The binder covered a stretch of β-strands and adjoining loops on a DUF3261 domain-containing protein from Methylophaga, where hydrophobic side chains lay among lysines and arginines. Structures and binding changes alike came from a computational model assessing predicted interfaces; nothing was measured.

Target: MQKQVMPRILFLGLLFFTLTACSLFRPLLMPENTLLLLSPAEGPKAGLMKQKVTVIQDKQPQSFIALSRFTTLDFRVAVITPTGQTLLKMNYDGNHFQATNLTDMTLPLEEVMSVMQFALWPEKTVHKYYNERLNWQVELTTNYRRLYKGNTLILDVRMSDDNVDIHHKQHHYRVMISPLQS

Starting 69-residue minibinder: MSEKFLKLFKEFKELKKKGGLSPESVAELFKENGFDGDFADFFSPEDIEEIFYLFLKTGDFFPFFFKKR

Co-folded model of the target and the binder:
């Protein structure tokens, strides 16, 4: 009994289908809309910022104190309870992101820092990083900041005199930031 | 504002007067007063003092707890 040419052609056809299927699924499996970490050297004026942060998820508000240190070398954020208990520490030096999570929850800390930077970094820097060549679009004014990936709204930041109100449209949470008076 | 916090702040100021502020002494001071102090190594002693003044003023941020006049 001689082997048929048909089985070898079918086998090659099957291999071709698997390769094609892999290519079709790669765009769907790639991370989409991953936010960017912005250079500390291009950040706001050096100093200490003290904010009350209220996170609303599933209509449940929780309030924290965010203590942020801006330098040209790094951006440091500590999140504490109103009673002074440390919950989170995050640091980005332009190359490496480091975080200490002192809670028992899994938290997307790199995204949290990226969201803060999108709200706080100078408009020129935000435009530079979130550019159209990467399929980002931004609308940046004194009163609001919006981030789009393609035509999809990702972040909607609204700014009033003393408050920043952030809606993450893809992950469905809200962050309200108020300055603590010194 | 808790009595523990006010005691911590008073002791911090006394340690500052003695010239004894360091990352190690600040961390020890926090722990001695029942605070974790983990955030403190992100900040200079000057920043920590400013943060203490922030905590003293949080009562103005929560008026129903600290309203006196």
């Amino acid at each position: 009994m001689q082997k048929q040419v048909m089985p070898r052609i079918l086998f090659l056809g099957l291999l071709f289908f698997t390769l094609t299927a892999c290519s079709l699924f790669r765009p769907l499996l790639m991370p989409e809309n991953t936010l960017l970490l912005l250079s500390p050297a291009e950040g706001p004026k050096a100093g200490l910022m003290k904010q009350k942060v209220t996170v609303i998820q599933d209509k449940q508000p929780q309030s924290f104190i965010a203590l942020s240190r801006f330098t040209t070398l790094d951006f440091r954020v500590a999140v504490i309870t109103p009673t002074g208990q440390t919950l989170l520490k995050m640091n980005y030096d332009g190359n490496h992101f480091q975080a200490t999570n002192l809670t028992d929850m899994t938290l997307p800390l790199e995204e949290v820092m990226s969201v803060m930077q999108f709200a706080l970094w100078p408009e020129k820097t935000v435009h530079k990083y979130y550019n159209e060549r990467l399929n980002w679009q931004v609308e940046l004014t004194t009163n609001y900041r919006r981030l789009y990936k393609g035509n999809t709204l990702i972040l909607d930041v609204r700014m009033s005199d003393d408050n920043v109100d952030i809606h993450h449209k893809q992950h469905h949470y809200r962050v309200m930031i108020s300055p603590l008076q010194s | 504002m808790s009595e523990k916090f006010l005691k911590l702040f008073k002791e911090f100021k006394e340690l500052k007067k003695k010239g004894g502020l360091s990352p190690e002494s600040v961390a020890e001071l926090f722990k001695e007063n029942g605070f974790d102090g983990d955030f403190a190594d992100f900040f200079s002693p000057e920043d920590i003092e400013e943060i203490f003044y922030l905590f003293l003023k949080t009562g103005d941020f929560f008026p129903f707890f600290f309203k006196k006049r």

At the outset, binder F39, F43 and I51 gathered around target L67, while binder D41, D47 and E50 formed salt bridges with target K89, R69 and K50, respectively. All substitutions were in the binder.

For F42->L with G59->N, the predicted call was better binding. In helix 3, leucine kept the backbone hydrogen bond to target R76 and still lay against R76 and K89, but traded V77 and M90 for A78. A smaller side chain may have fitted more easily, though N59, which made no lasting contact, could have contributed. This mutant became the current lead.

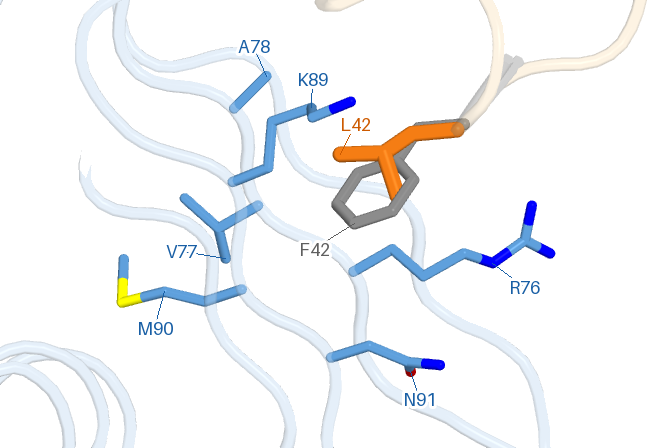
F42->L near target R76, A78, K89 and M90, with the old side chain gray, the new one orange and target residues blue. These views use one predicted model apiece and draw its polar contacts as dashes; the description keeps to bonds found in a majority of the models.

When it came to L21->V, Y53->K and F55->L, predicted binding improved. Positions 21 and 53 stayed off the target. In helix 4, F55 had only grazed target I80, whereas leucine settled against I80 and G84. The pose also shifted, so the gain could not be assigned to leucine alone. All three were kept.

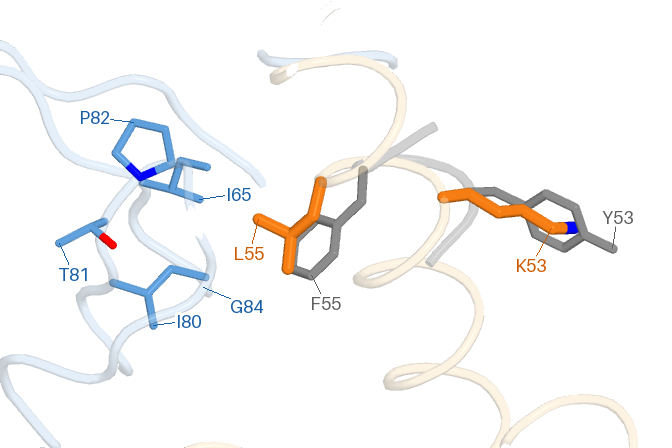
F55->L and Y53->K, with target I80, P82 and G84.

Relative to the current lead, F65->I weakened the predicted interaction. Neither side chain at this loop position engaged the target consistently, so the contacts offered no explanation. Phenylalanine stayed.

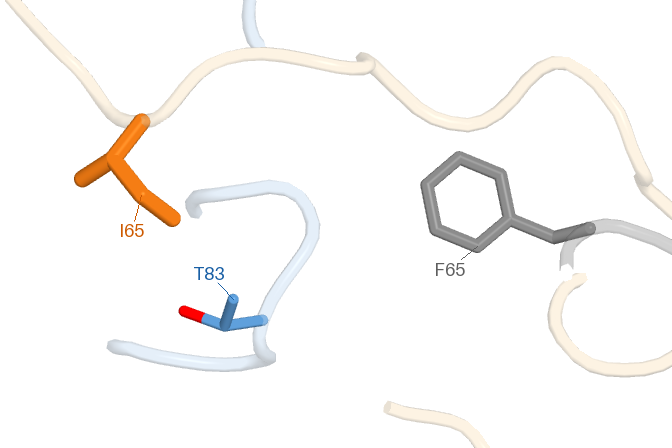
F65->I near target T83, with the old binder laid onto the new pose.

With F39->W, F43->Q, D47->L and N59->S, binding was expected to fall sharply, and the mutant could not be placed reliably. Binder F39 had rested on target I80 and T86, and F43 among target L48, L67, R69 and A78. Binder D47 had paired with target R69, and N59 had by then found a hydrogen bond to the backbone of target P82. Crowding, lost hydrophobic burial or lost polar contacts could each have been responsible.

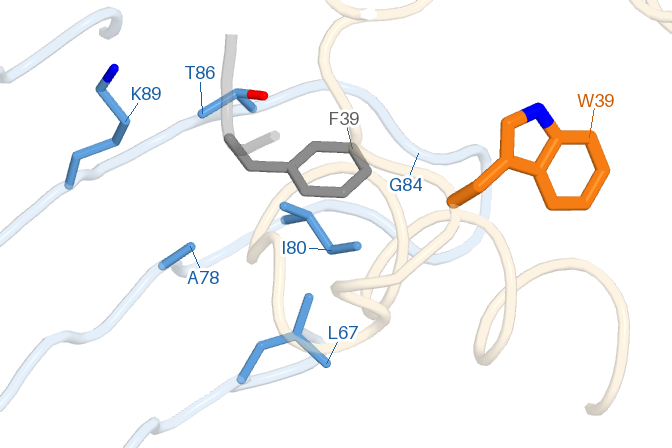
F39->W laid onto the earlier pose, with target L67, I80 and T86.

For L42->F with K57->Y, the predicted call was worse binding. Phenylalanine recovered target V77 and M90 at the expense of A78, and tyrosine leaned on target Q181, which lysine had only brushed. Binder D36 gained a salt bridge to target K89, but the hydrogen bonds from D36 to the target T86 backbone and from binder D38 to K89 disappeared. This again suggested that leucine suited position 42, without isolating it.

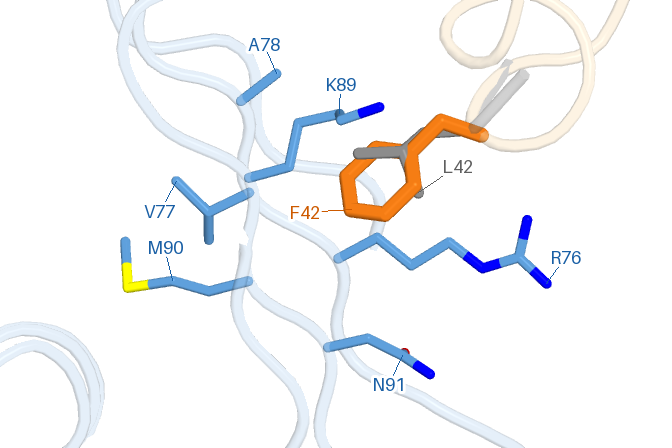
L42->F, with target R76, V77, A78, K89 and M90.

As for E50->D with K53->H, predicted binding became much worse, with no trustworthy pose. Binder E50 had lain against target L48 and K50, forming a salt bridge with the lysine, while position 53 had no regular partner. Aspartate keeps the charge but is one methylene shorter, so reach may have mattered, although histidine could not be excluded.

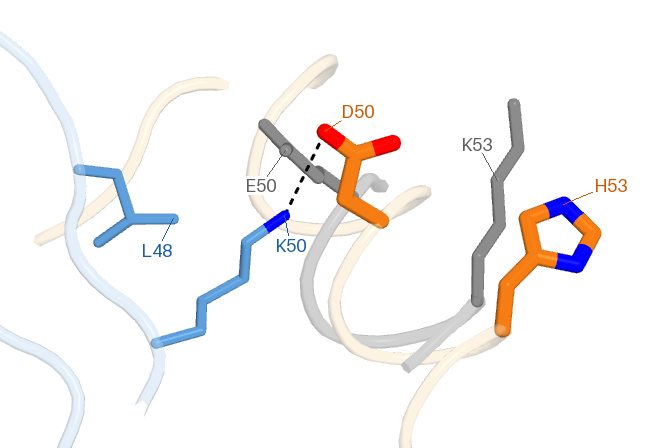
E50->D and K53->H, with target L48 and K50.

Against the current lead, F43->Y, D47->N, E50->S and K57->L made the predicted interaction far weaker, leaving its geometry uncertain. The substitutions at 47 and 50 removed the charges that had paired with target R69 and K50, and tyrosine brought a hydroxyl to a largely hydrophobic site. Either was a likelier cause than replacing binder K57, which had scarcely reached the target.

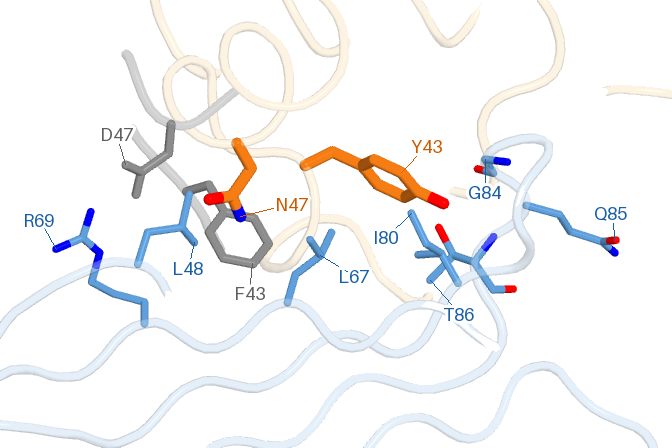
F43->Y and D47->N laid onto the earlier pose, with target L48, L67 and R69.

Once L42->Y, F43->W, K53->Y and T58->G were introduced, binding was expected to drop steeply, and no convincing complex emerged. Binder L42 and F43 had both touched target A78, so enlarging them together may have overfilled that area. Binder T58 had only skimmed target I65 and P82, but glycine there could have loosened helix 4.

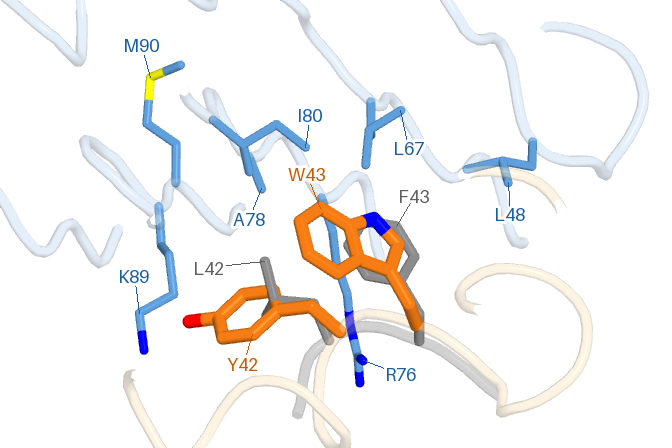
F43->W and L42->Y, with target L48, L67, R76, A78 and K89.

For F35->L, F64->D, F65->I and R69->Q, the predicted call was better binding. Of these binder loop residues, only I65 made a sustained contact, against target P82. Elsewhere, binder E50 and K57 gained hydrogen bonds to target S182, and binder F61 to target K52, while binder F39 and L55 lost side-chain contact with target T86 and I80, respectively. Since F65->I had done worse alone, its effect apparently depended on context. All four entered the current lead.

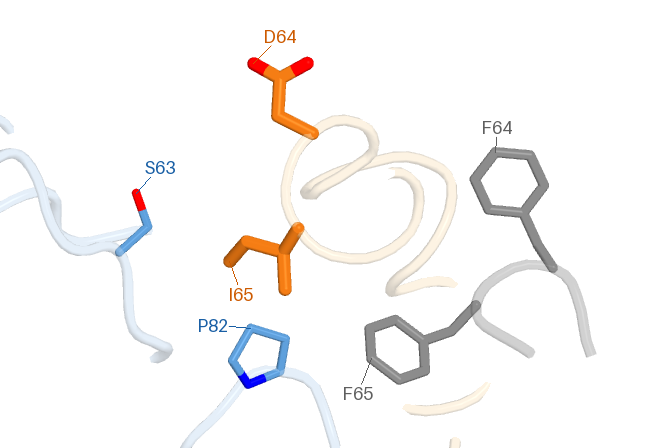
F65->I and F64->D near target S63 and P82, with the old binder laid onto the new pose.

With L42->E and F43->Y, predicted binding deteriorated badly, and the binder had no dependable placement. Glutamate might have seemed a match for target R76 and K89, but leucine had offered a nonpolar surface to them and to A78. Burying a carboxylate, or the neighboring tyrosine's hydroxyl, may have cost more than any charge pairing returned.

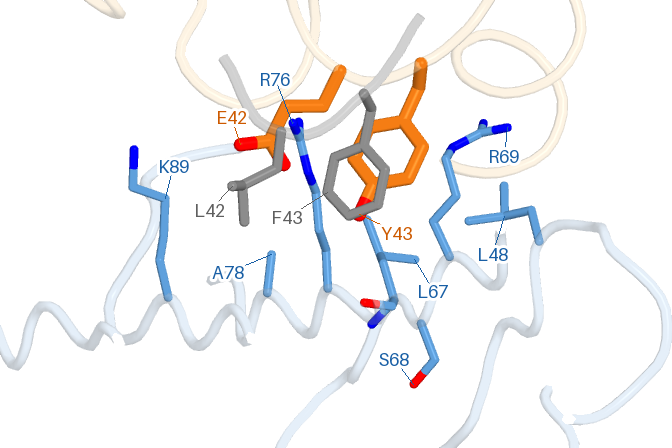
F43->Y and L42->E, with target L48, L67, R76, A78 and K89.

Compared with the current lead, L54->A and L55->H greatly weakened the predicted interaction, and the pose became unreliable. Binder L54 had bridged target K50 and L180, and L55 had sat against target G84. Truncating one leucine and making the other polar probably eroded the hydrophobic face of helix 4.

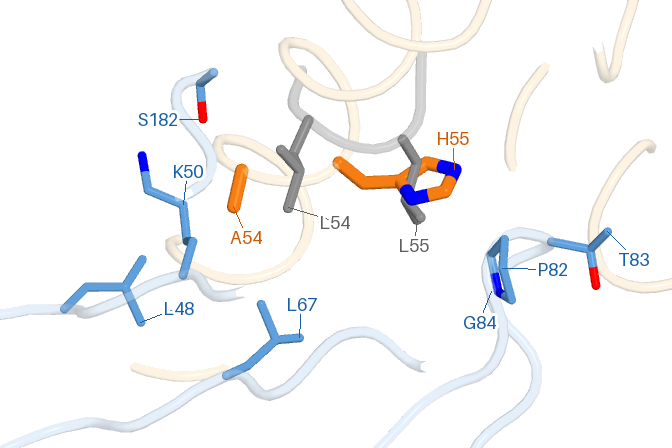
L54->A and L55->H laid onto the earlier pose, with target K50, L67 and G84.

Once A27->I was made, binding was expected to increase. This helix 2 position had no persistent target contact before or after. Isoleucine might have improved the binder's own packing, but the interface did not explain the gain. The substitution was carried forward.

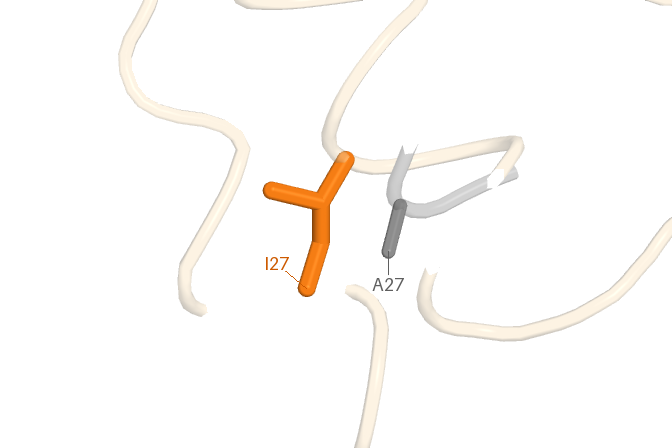
A27->I, with the old binder laid onto the new pose and no target residue close enough to draw.

For D38->Y, D47->Q, L54->W and F61->W, the predicted call was far worse binding. Binder Y38 kept the aspartate's contacts, and W54 spread onto target Q51 and I65. However, binder Q47 touched target R69 without a salt bridge, W61 lacked the backbone hydrogen bond to target K52, and binder K57 let go of target S182. The added bulk apparently did not compensate for those polar losses.

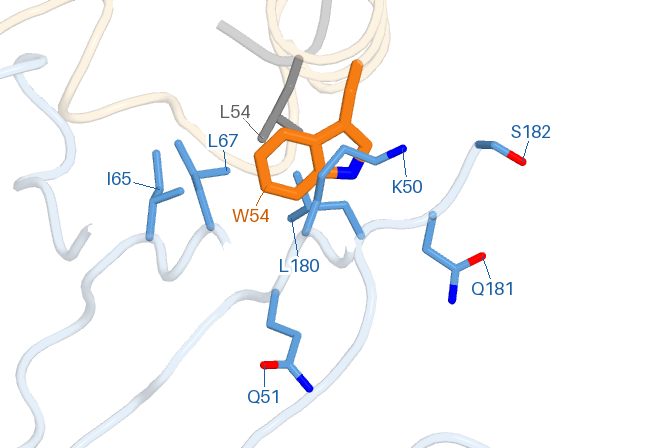
L54->W, with target K50, Q51, I65 and L180.

When it came to G37->T, predicted binding became much worse. Threonine only brushed target G84, Q85 and T86, while neighboring binder D36 lost its hold on T86, hydrogen bonds included. Glycine can adopt backbone angles that a β-branched residue resists, and this loop probably needed that freedom to position D36.

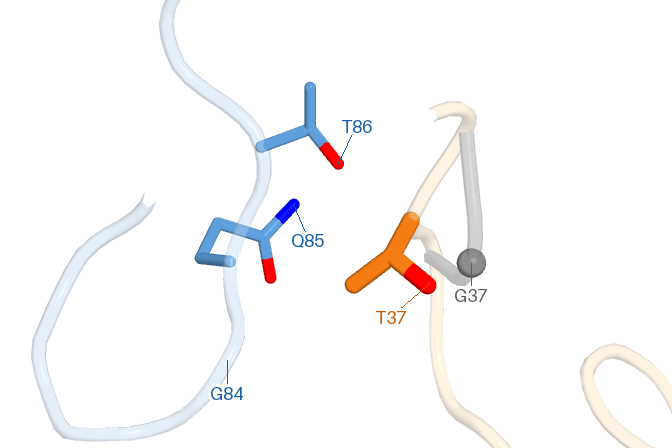
G37->T, with target G84, Q85 and T86.

Relative to the current lead, A40->L, K57->Y and F62->A weakened the predicted interaction. Position 40 remained off the target. Binder F62 had nestled among target K52, S63, F64, I65 and P82, none of which alanine held, and tyrosine gave up lysine's hydrogen bond to target S182. Binder N59 and I65 gained hydrogen bonds as F61 lost one. Removing the ring was a plausible cause, though not an isolated one.

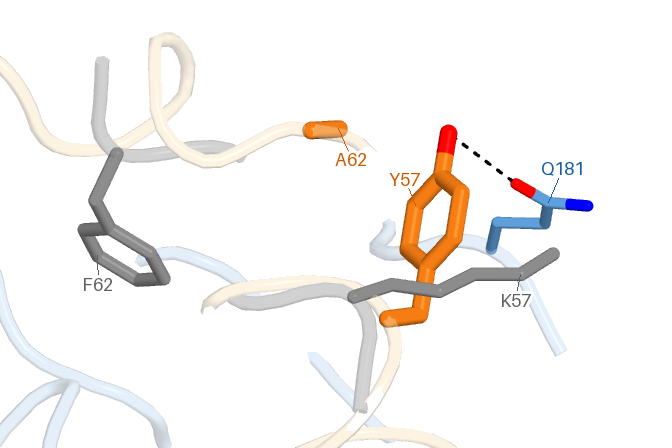
F62->A and K57->Y near target Q181, with the old binder laid onto the new pose.

The best design was therefore the mutant that added A27->I, carrying L21->V, A27->I, F35->L, F42->L, Y53->K, F55->L, G59->N, F64->D, F65->I and R69->Q in all. It was predicted to bind far better than the start, with a confidently modelled interface.

Final design: MSEKFLKLFKEFKELKKKGGVSPESVIELFKENGLDGDFADLFSPEDIEEIFKLLLKTNDFFPDIFKKQ

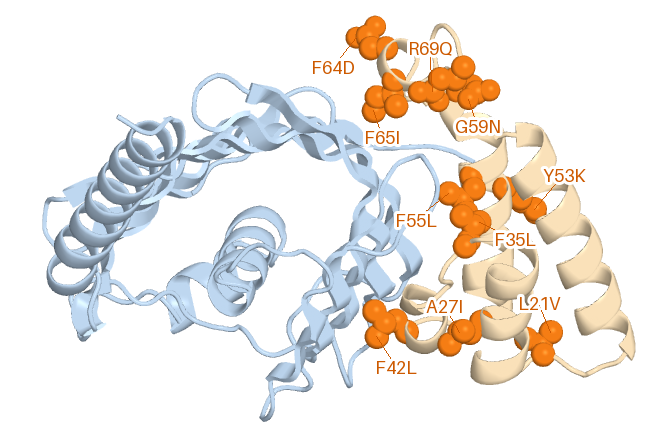
The final complex, with the target pale blue, the binder pale orange and side chains differing from the start as orange spheres.

The predictions favored a binder that covered target L48, L67, A78 and I80 with phenylalanines at 39 and 43, leucine at 42 and isoleucine at 51. Alongside these, they favored leucines at 54 and 55, and phenylalanine at 62 against the strand bearing target I65. The polar anchors were binder D41, D47 and E50, facing target K89, R69 and K50, along with K57 reaching target S182 and D36, followed by glycine, holding target T86.

They disfavored threonine at 37 and, with less certainty because the substitutions came in groups, larger or more polar residues at 39, 42 and 43, neutralizing 47, shortening 50, and trimming 54 or 62.